Biochemist: The target is DNA adenine methylase from Enterobacterales.

Target sequence: MSTQSTILRWAGSKSRMMAELKKHLPVGKRLIEPFAGSCSVMMNTDYEQYLIADVNPDLINMYQVIQENTEFFIEELKSVFECNTDDVSYYKVRNKFNLDRGCLFTSAVYFLYLNRHCFNGLCRYNKKGEFNTPYGKLKNPYFPEVEIRAFAEKAKRATFICASFEETLQMAESGDVVYCDPPYLPASVSSVGSNHSQEFTAYTKDGFDYDQHSQLAGELRRLSYSGCFCVASNNDNPSVRSLYSDFDLQPLTVRRSCGGAGSSRKSADELIIKLGLEPLHIDMNGDEVWVGVDFAKGGKCHG

Starting minibinder: MEEFWRRVSEALEDVDDDEEAQDAFNELFLEYFREQNRGDGDLDDDEDFRRYYQEWLRMQERFDRLLEEHRRRRRR

Backbone model:
């Protein structure tokens, strides 16, 4: 079995969802990801070009450094892994990372070290912008040399930018496939008429609130009218369904092999959200061209 | 409590990779933690996260022993 692994341990990884998601990603020249995260979609698809964006500058810097300096990155990362094997050294590296982001190469190496040694691969920052995830106590942190080399090969087709989703989506062109994996709209908000006083601040926690979800939906709508095929992931709840009511909504099927009975409750509540101008209304001969028909006939995702 | 650990043991039966095993445990622990807190845990809140991590630290010690025992059984 060889779903392509990513170089990061990343919350919200699409590994379980990847097989299903790929069925919904059509053929296209370029894939645009405004919420790159771990780049699992890039690693598991086969587009000719990728525009990969995220607002996290540490993440994008790491991707760019690997793209430009693969062998030196691996060499230095290996040294950092070998020399920093306990909690004391973890917190020393975290402190250095937070004090010295001026050296882009060193920051990239430290970011991946921290990701592989921190609690649960979480990428958490405090209000000052400092990485603050505590030590993860994993006994044998995996050194992802194979994954880094695979990433670097695929990255030859990719442009990595540190940008908002708005900025990224302004770069979309007709024929692009757009995949959006924003921070999910929380399930507890999905209760119609529910008292929100006990709700977390999830709308603002990652800087991605309901208004931004609404704006994202509007941008995807605009892009579909402009000739893009848009796909998004989110929770399956009434707020999301309402926000995307004019999109094609496909509930994620619960996989029977995931963790046996009862252990994978969270994977059952997701939606794949799609909209695209499937037919070009005319071609040079006045005939309708159905891009979605070719996708539907093939039935397979790129990858 | 014993039910949680039984579920952890069952999840390990299909897992050969330490990182995958750790991910499975972390998923089960998050579910357990939320059930013990009636689903109210807000992991974006620093105090709630600190409490979550402290509980995880305690449970991780037992998981480490369970994982080591599991490896011995597979080598037989």
């Amino acid at each position: 079995m060889s779903t392509q692994s990513t170089i990061l341990r990343w919350a919200g990884s699409k590994s379980r969802m990847m097989a299903e998601l790929k069925k919904h990603l059509p053929v296209g020249k370029r894939l645009i990801e405004p919420f790159a995260g771990s780049c699992s979609v890039m690693m598991n698809t086969d587009y000719e070009q990728y525009l990969i964006a995220d607002v996290n500058p540490d993440l994008i810097n790491m991707y760019q450094v690997i793209q430009e300096n693969t062998e030196f990155f691996i060499e230095e990362l290996k040294s950092v892994f070998e020399c920093n094997t306990d909690d004391v050294s973890y917190y020393k590296v975290r402190n250095k990372f937070n004090l010295d982001r001026g050296c882009l190469f060193t920051s990239a190496v430290y970011f991946l070290y921290l990701n592989r040694h921190c609690f649960n691969g979480l990428c958490r920052y405090n209000k000052k912008g400092e990485f603050n995830t505590p030590y993860g106590k994993l006994k044998n942190p995996y050194f992802p040399e194979v994954e880094i080399r695979a990433f670097a090969e695929k990255a030859k087709r990719a442009t990595f930018i540190c940008a908002s989703f708005e900025e990224t989506l302004q770069m979309a062109e007709s024929g692009d496939v757009v995949y959006c994996d924003p921070p999910y709209l929380p399930a507890s908000v999905s209760s119609v008429g529910s008292n929100h006083s006990q709700e977390f601040t999830a709308y603002t926690k990652d800087g991605f609130d309901y208004d931004q979800h609404s704006q994202l939906a509007g941008e995807l709508r605009r892009l579909s009218y402009s000739g893009c095929f848009c796909v998004a992931s989110n929770n399956d709840n009434p707020s999301v369904r309402s926000l995307y009511s004019d999109f094609d909504l496909q509930p994620l099927t619960v996989r029977r092999s995931c963790g046996g009975a009862g252990s994978s409750r969270k994977s059952a509540d997701e939606l794949i959200i799609k909209l695209g101008l499937e037919p070009l209304h005319i071609d040079m001969n006045g005939d309708e061209v159905w891009v979605g028909v070719d996708f539907a006939k093939g039935g397979k995702c790129h990858g | 409590m014993e039910e949680f650990w039984r579920r952890v043991s069952e999840a390990l039966e299909d897992v050969d990779d330490d990182e995958e095993a750790q991910d499975a445990f972390n998923e089960l622990f998050l579910e357990y933690f939320r059930e013990q807190n009636r689903g109210d845990g807000d992991l974006d809140d620093d105090e709630d996260f600190r409490r979550y991590y402290q509980e995880w630290l305690r449970m991780q010690e037992r998981f480490d022993r369970l994982l080591e025992e599991h490896r011995r059984r597979r080598r037989r």

Structural biologist: All the structures and binding effects here are computed predictions, not laboratory measurements.

Biochemist: What does N26S+F49W do to the binder?

Structural biologist: Asn26 hydrogen-bonds to target Asn120, and Phe49 rests against target Phe119, Leu122, Arg124 and Pro134. The variant is far less likely to bind, by the model, and has no reliable placement. Serine may be too short, or tryptophan too bulky.

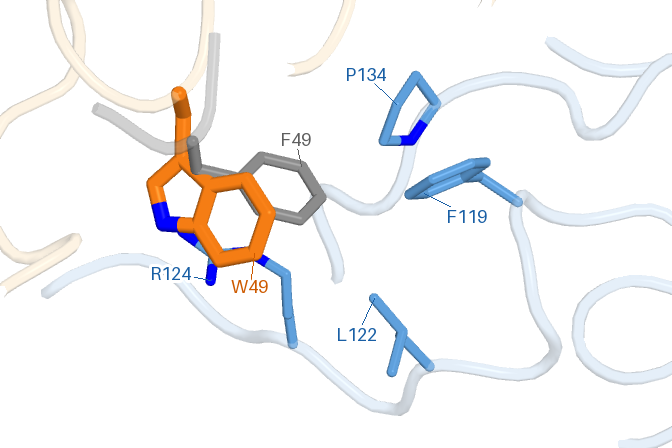
F49W overlaid on the baseline pose by target Phe119, Leu122, Arg124 and Pro134, with old side chains gray, new ones orange and target residues blue. Only one of the repeated predictions is pictured each time, with dashes for its possible hydrogen bonds; the description keeps to bonds found in a majority of the models.

Biochemist: And E19D+D44G+Y52H?

Structural biologist: Glu19 forms a salt bridge with target Arg116, Asp44 grazes target Arg124, and Tyr52 leans on target Phe119. This is predicted to be deleterious. The binder docks differently: Asp19 hydrogen-bonds to the backbone of target Lys139 and Asn140, Gly44 makes a backbone bond to Arg124, and His52 loses contact. The new bonds apparently cannot replace the salt bridge and aromatic packing.

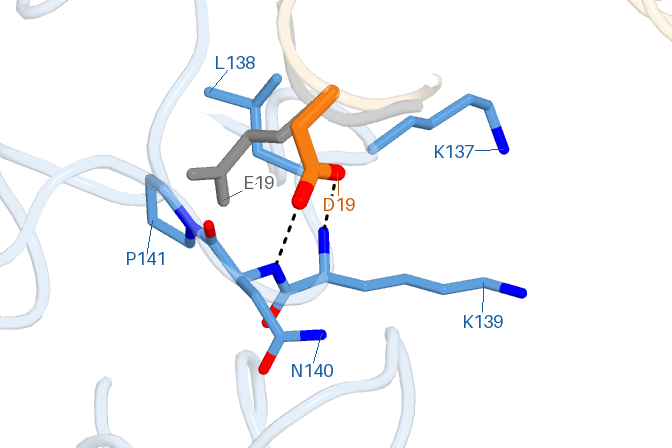
E19D by target Lys137 through Pro141, with the old binder overlaid on the new pose.

Biochemist: How does N26Y+E27K+Y52M fare?

Structural biologist: Asn26 and Tyr52 hold target Asn120 and Phe119, while Glu27 skims target Arg16. The set is predicted to be neutral. In a shifted pose, Lys27 makes no lasting contact, but Tyr26 covers Phe119 and Asn120, and Met52 keeps Phe119. Packing may compensate for the lost hydrogen bond.

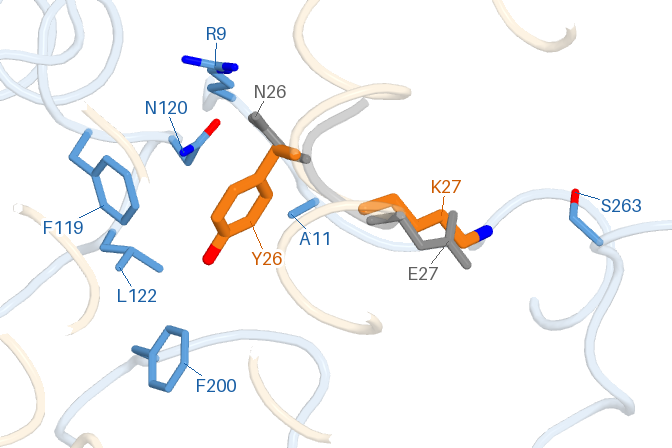
N26Y and E27K near target Arg9, Phe119 and Asn120.

Biochemist: What about E19R+E31D+R34T?

Structural biologist: Glu19 pairs with target Arg116, Glu31 brushes target Arg265, and Arg34 has no regular partner. These mutations are predicted to destabilize the complex. The pose moves, Arg19 lies against target Tyr142, and Asp31 and Thr34 stay free. Replacing the salt bridge with a like charge probably contributes.

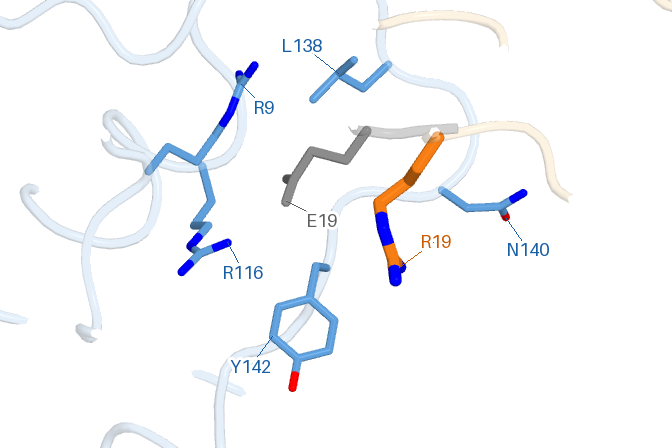
E19R near target Arg9, Arg116, Leu138 and Tyr142.

Biochemist: And D40K+G41V?

Structural biologist: Both sit in a binder loop without lasting target contact. The pair is predicted to be beneficial and becomes the baseline. The pose adjusts, but neither new residue engages the target, so contacts don't explain the gain.

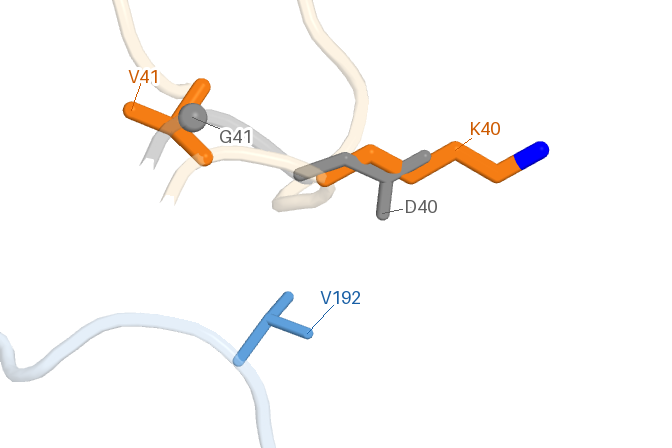
D40K and G41V with target Val192.

Biochemist: What happens with L30Q+F49R?

Structural biologist: Leu30 has no regular partner, while Phe49 occupies the target's Phe119, Leu122, Arg124 and Pro134 patch. The variant is predicted to be strongly deleterious, and no dependable pose emerges. Arginine would plausibly bring positive charge into a largely nonpolar site beside Arg124.

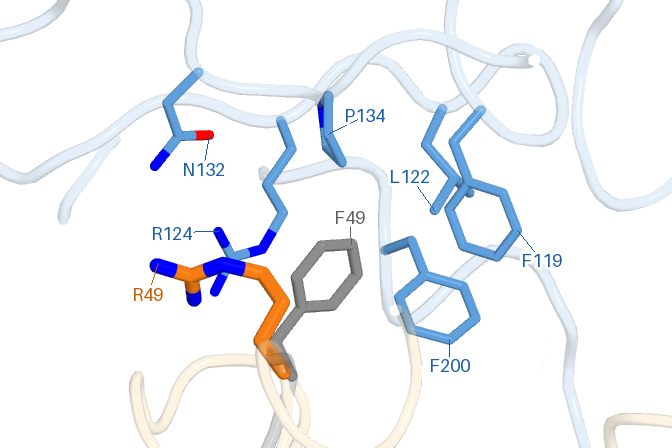
F49R overlaid on the baseline pose by target Phe119, Leu122, Arg124 and Pro134.

Biochemist: And K40I+D44A+F49E?

Structural biologist: Lys40 is free, Asp44 grazes target Arg124, and Phe49 fills that same patch. By the model, this variant is much less likely to bind. Its placement is uncertain too. Even with Arg124 nearby, glutamate is probably a poor substitute for a hydrophobic ring.

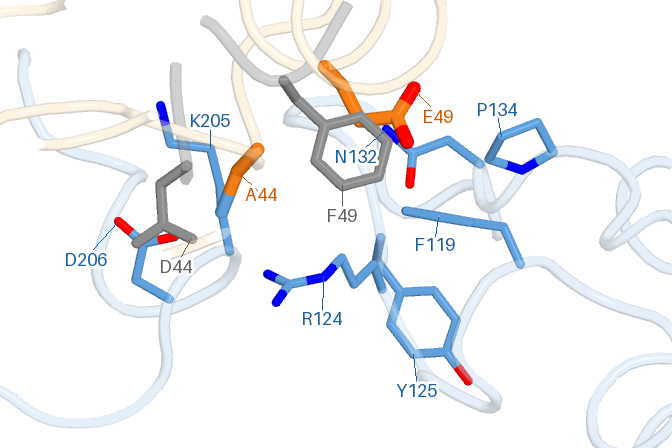
F49E and D44A near target Phe119, Arg124 and Pro134.

Biochemist: Where does R7K+L28E+E31I lead?

Structural biologist: Of the three, only Leu28 holds a contact, with target Cys258. The result is predicted to be neutral. Glu28 gives that up, Lys7 stays free and Ile31 just reaches target Arg256, suggesting that Cys258 contributes little.

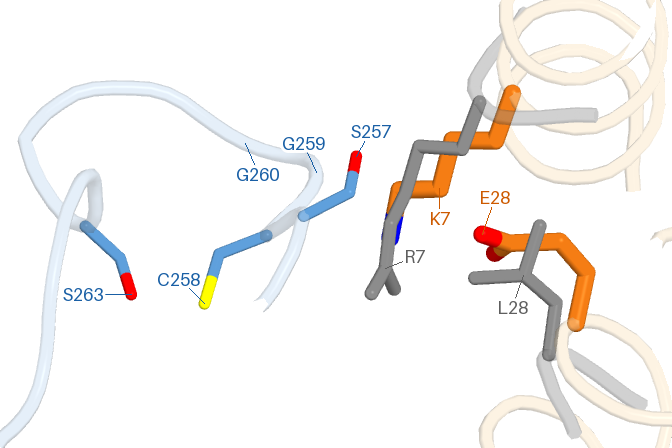
R7K and L28E with target Ser257, Cys258 and Gly260.

Biochemist: How about R50E+Q60I+E68D?

Structural biologist: All lie in the binder's third helix, none steadily touching the target. Together they are predicted to stabilize the complex and are carried forward. Glu50 remains free, Ile60 packs against target Lys137, and Asp68 forms a salt bridge with target Lys139. As the pose shifts, binder Asp64 meets Lys139 and binder Gln22 bonds to target Arg9 and the Gly136 backbone, though binder Glu27 loses a salt bridge to target Arg16. Lysine offers a greasy stem and a charged tip, so isoleucine and aspartate both make sense, but neither can take sole credit.

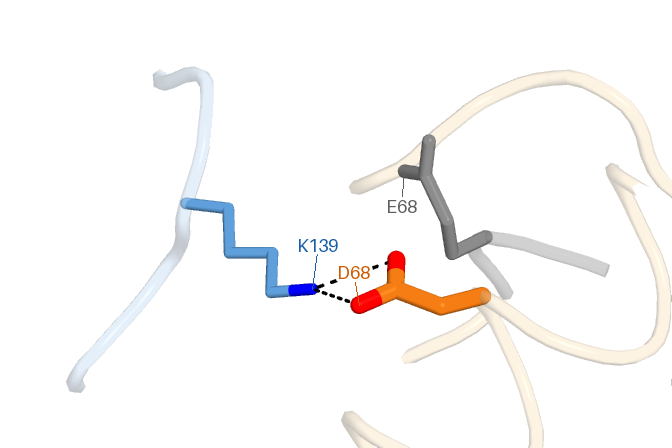
E68D with target Lys139.

Biochemist: What does F49H+L57M do?

Structural biologist: Phe49 sits in its usual patch, and Leu57 lies along target Lys137. The pair is predicted to be deleterious. Met57 keeps its contact, whereas His49 retains target Phe119 and Arg124 but loses Leu122 and Pro134. The smaller, more polar ring seems to cover the site less well.

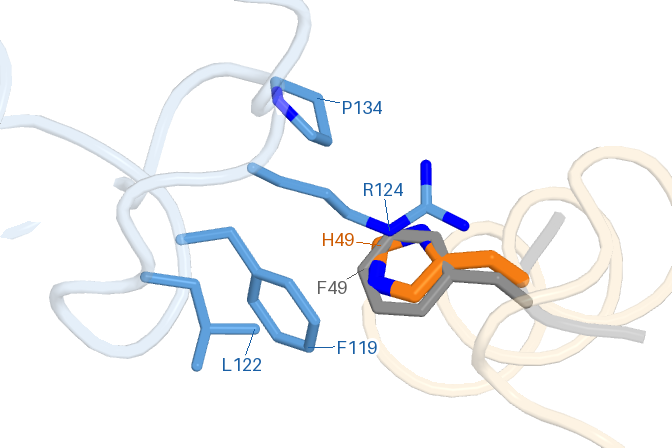
F49H with target Phe119, Leu122, Arg124 and Pro134.

Biochemist: And L30F+R34A+Y52F?

Structural biologist: Leu30 and Arg34 lack regular partners, and Tyr52 contacts target Phe119. This variant is about as likely to bind as the baseline, by the model. Phe52 keeps Phe119, so the hydroxyl looks dispensable, and Ala34 stays free. Phe30 reaches target Phe119, Asn120 and Phe200, but the shifted binder's Glu19 stops packing on target Tyr142, perhaps offsetting that.

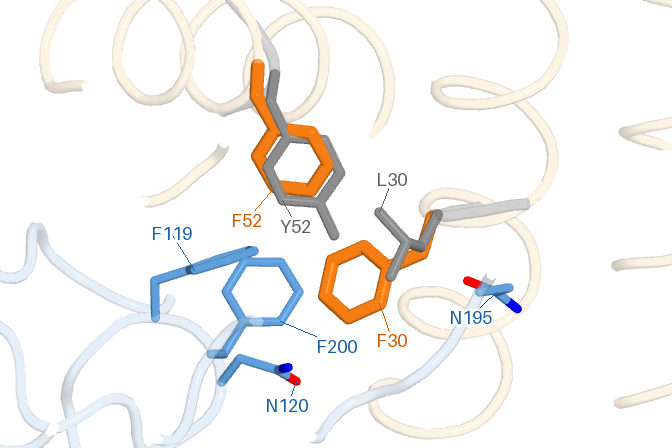
L30F and Y52F near target Phe119, Asn120 and Phe200.

Biochemist: What about V15T+L30F+D64H?

Structural biologist: Val15 and Leu30 are free, and Asp64 rests on target Lys139. The combination is predicted to be neutral. His64 keeps Lys139 and adds packing and a backbone hydrogen bond with target Lys137, but the pose moves and binder Gln22 loses its bond to target Arg9, possibly an even trade. Thr15 and Phe30 find no partner, so Phe30's earlier packing appears to depend on context.

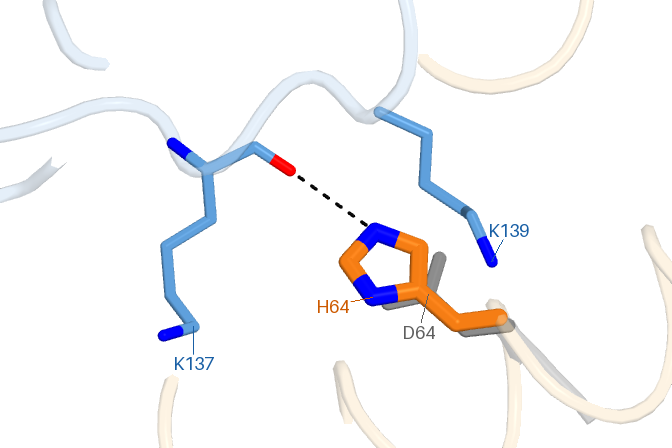
D64H with target Lys137 and Lys139.

Biochemist: How does E19D+F49M fare?

Structural biologist: Besides its salt bridge to target Arg116, Glu19 now contacts target Arg9, Leu138 and Tyr142, bonding to the tyrosine's backbone. Phe49 fills its patch. The pair is predicted to destabilize the complex greatly. Asp19 only grazes Tyr142, and Met49 loses target Leu122. With the pose displaced, binder Asp18 and Gln22 lose hydrogen bonds to target Asn140 and Gly136. Aspartate seems too short, and methionine lacks the ring's flat face.

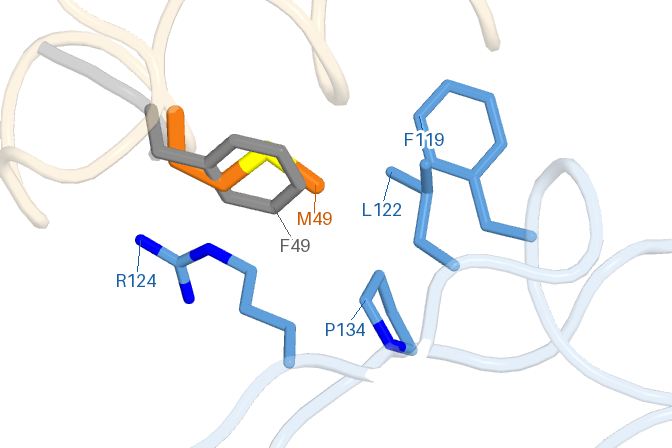
F49M with target Phe119, Leu122, Arg124 and Pro134.

Biochemist: And R34A+E61D?

Structural biologist: Neither residue has a lasting target contact. The change is predicted to be neutral. In an adjusted pose, Ala34 meets target Val192 and Asp61 skims target Lys137, while binder Glu19 loses its bond to the backbone of target Tyr142. These small changes may cancel.

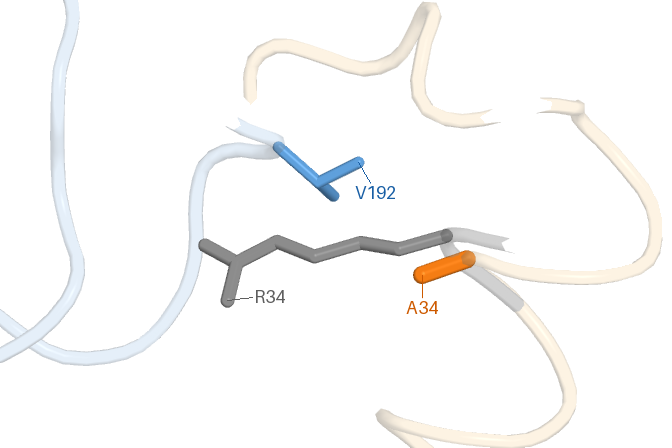
R34A with target Val192.

Biochemist: What happens with A24F+L43Q+F49W?

Structural biologist: Ala24 is free, Leu43 makes a backbone hydrogen bond with target Arg124, and Phe49 occupies its patch. The variant is far less likely to bind, by the model, despite new contacts. Phe24 reaches target Cys258, and Gln43 keeps the backbone bond while adding target Gln198 and Phe200. Trp49 gains Phe200 but loses target Leu122 as the pose shifts, again suggesting a poor fit for the larger ring.

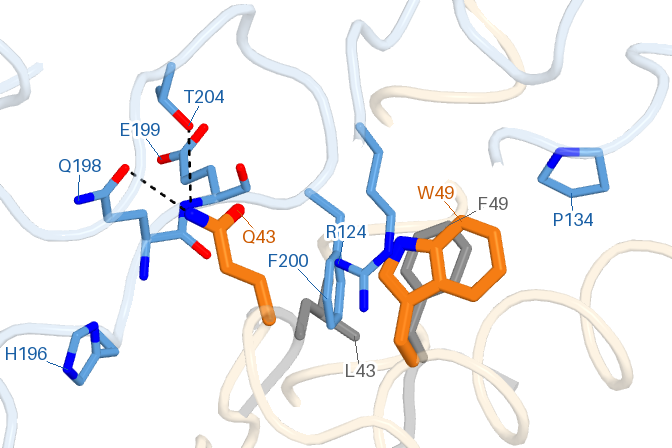
F49W and L43Q near target Arg124, Pro134, Gln198 and Phe200.

Biochemist: Which design is best overall?

Structural biologist: The one carrying D40K+G41V+R50E+Q60I+E68D. By the model, it is far more likely to bind than the starting design, and its interface is confidently predicted.

Final sequence: MEEFWRRVSEALEDVDDDEEAQDAFNELFLEYFREQNRGKVDLDDDEDFERYYQEWLRMIERFDRLLDEHRRRRRR

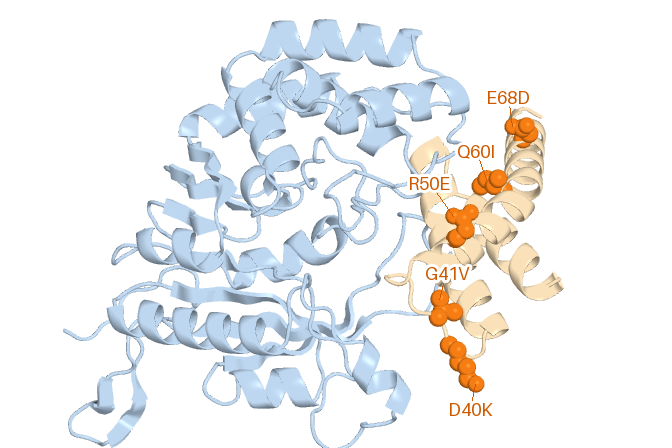
The final complex, with the target pale blue, the binder pale orange and the changed side chains as orange spheres.

Biochemist: So what does this target want from a binder?

Structural biologist: The predictions favor an aromatic cluster of binder Phe49, Tyr52, Tyr53 and Trp56 around target Phe119. Position 52 appears to accept phenylalanine or methionine. Every variant replacing Phe49 fares worse, although each also carries other mutations.

They also favor acidic side chains facing the target's positive charges: binder Glu19 at Arg116, Asp23 at Arg9, Asp46 at Arg124 and Asp68 at Lys139. Binder Leu57 and Ile60 supply nonpolar packing along target Lys137, while binder Asp18, Gln22, Asn26 and the Leu43 backbone add hydrogen bonds.

The predictions argue against shortening Glu19 or reversing its charge, against charged, polar, flexible or bulkier replacements for Phe49, and against trading these central contacts for extra ones at the edge.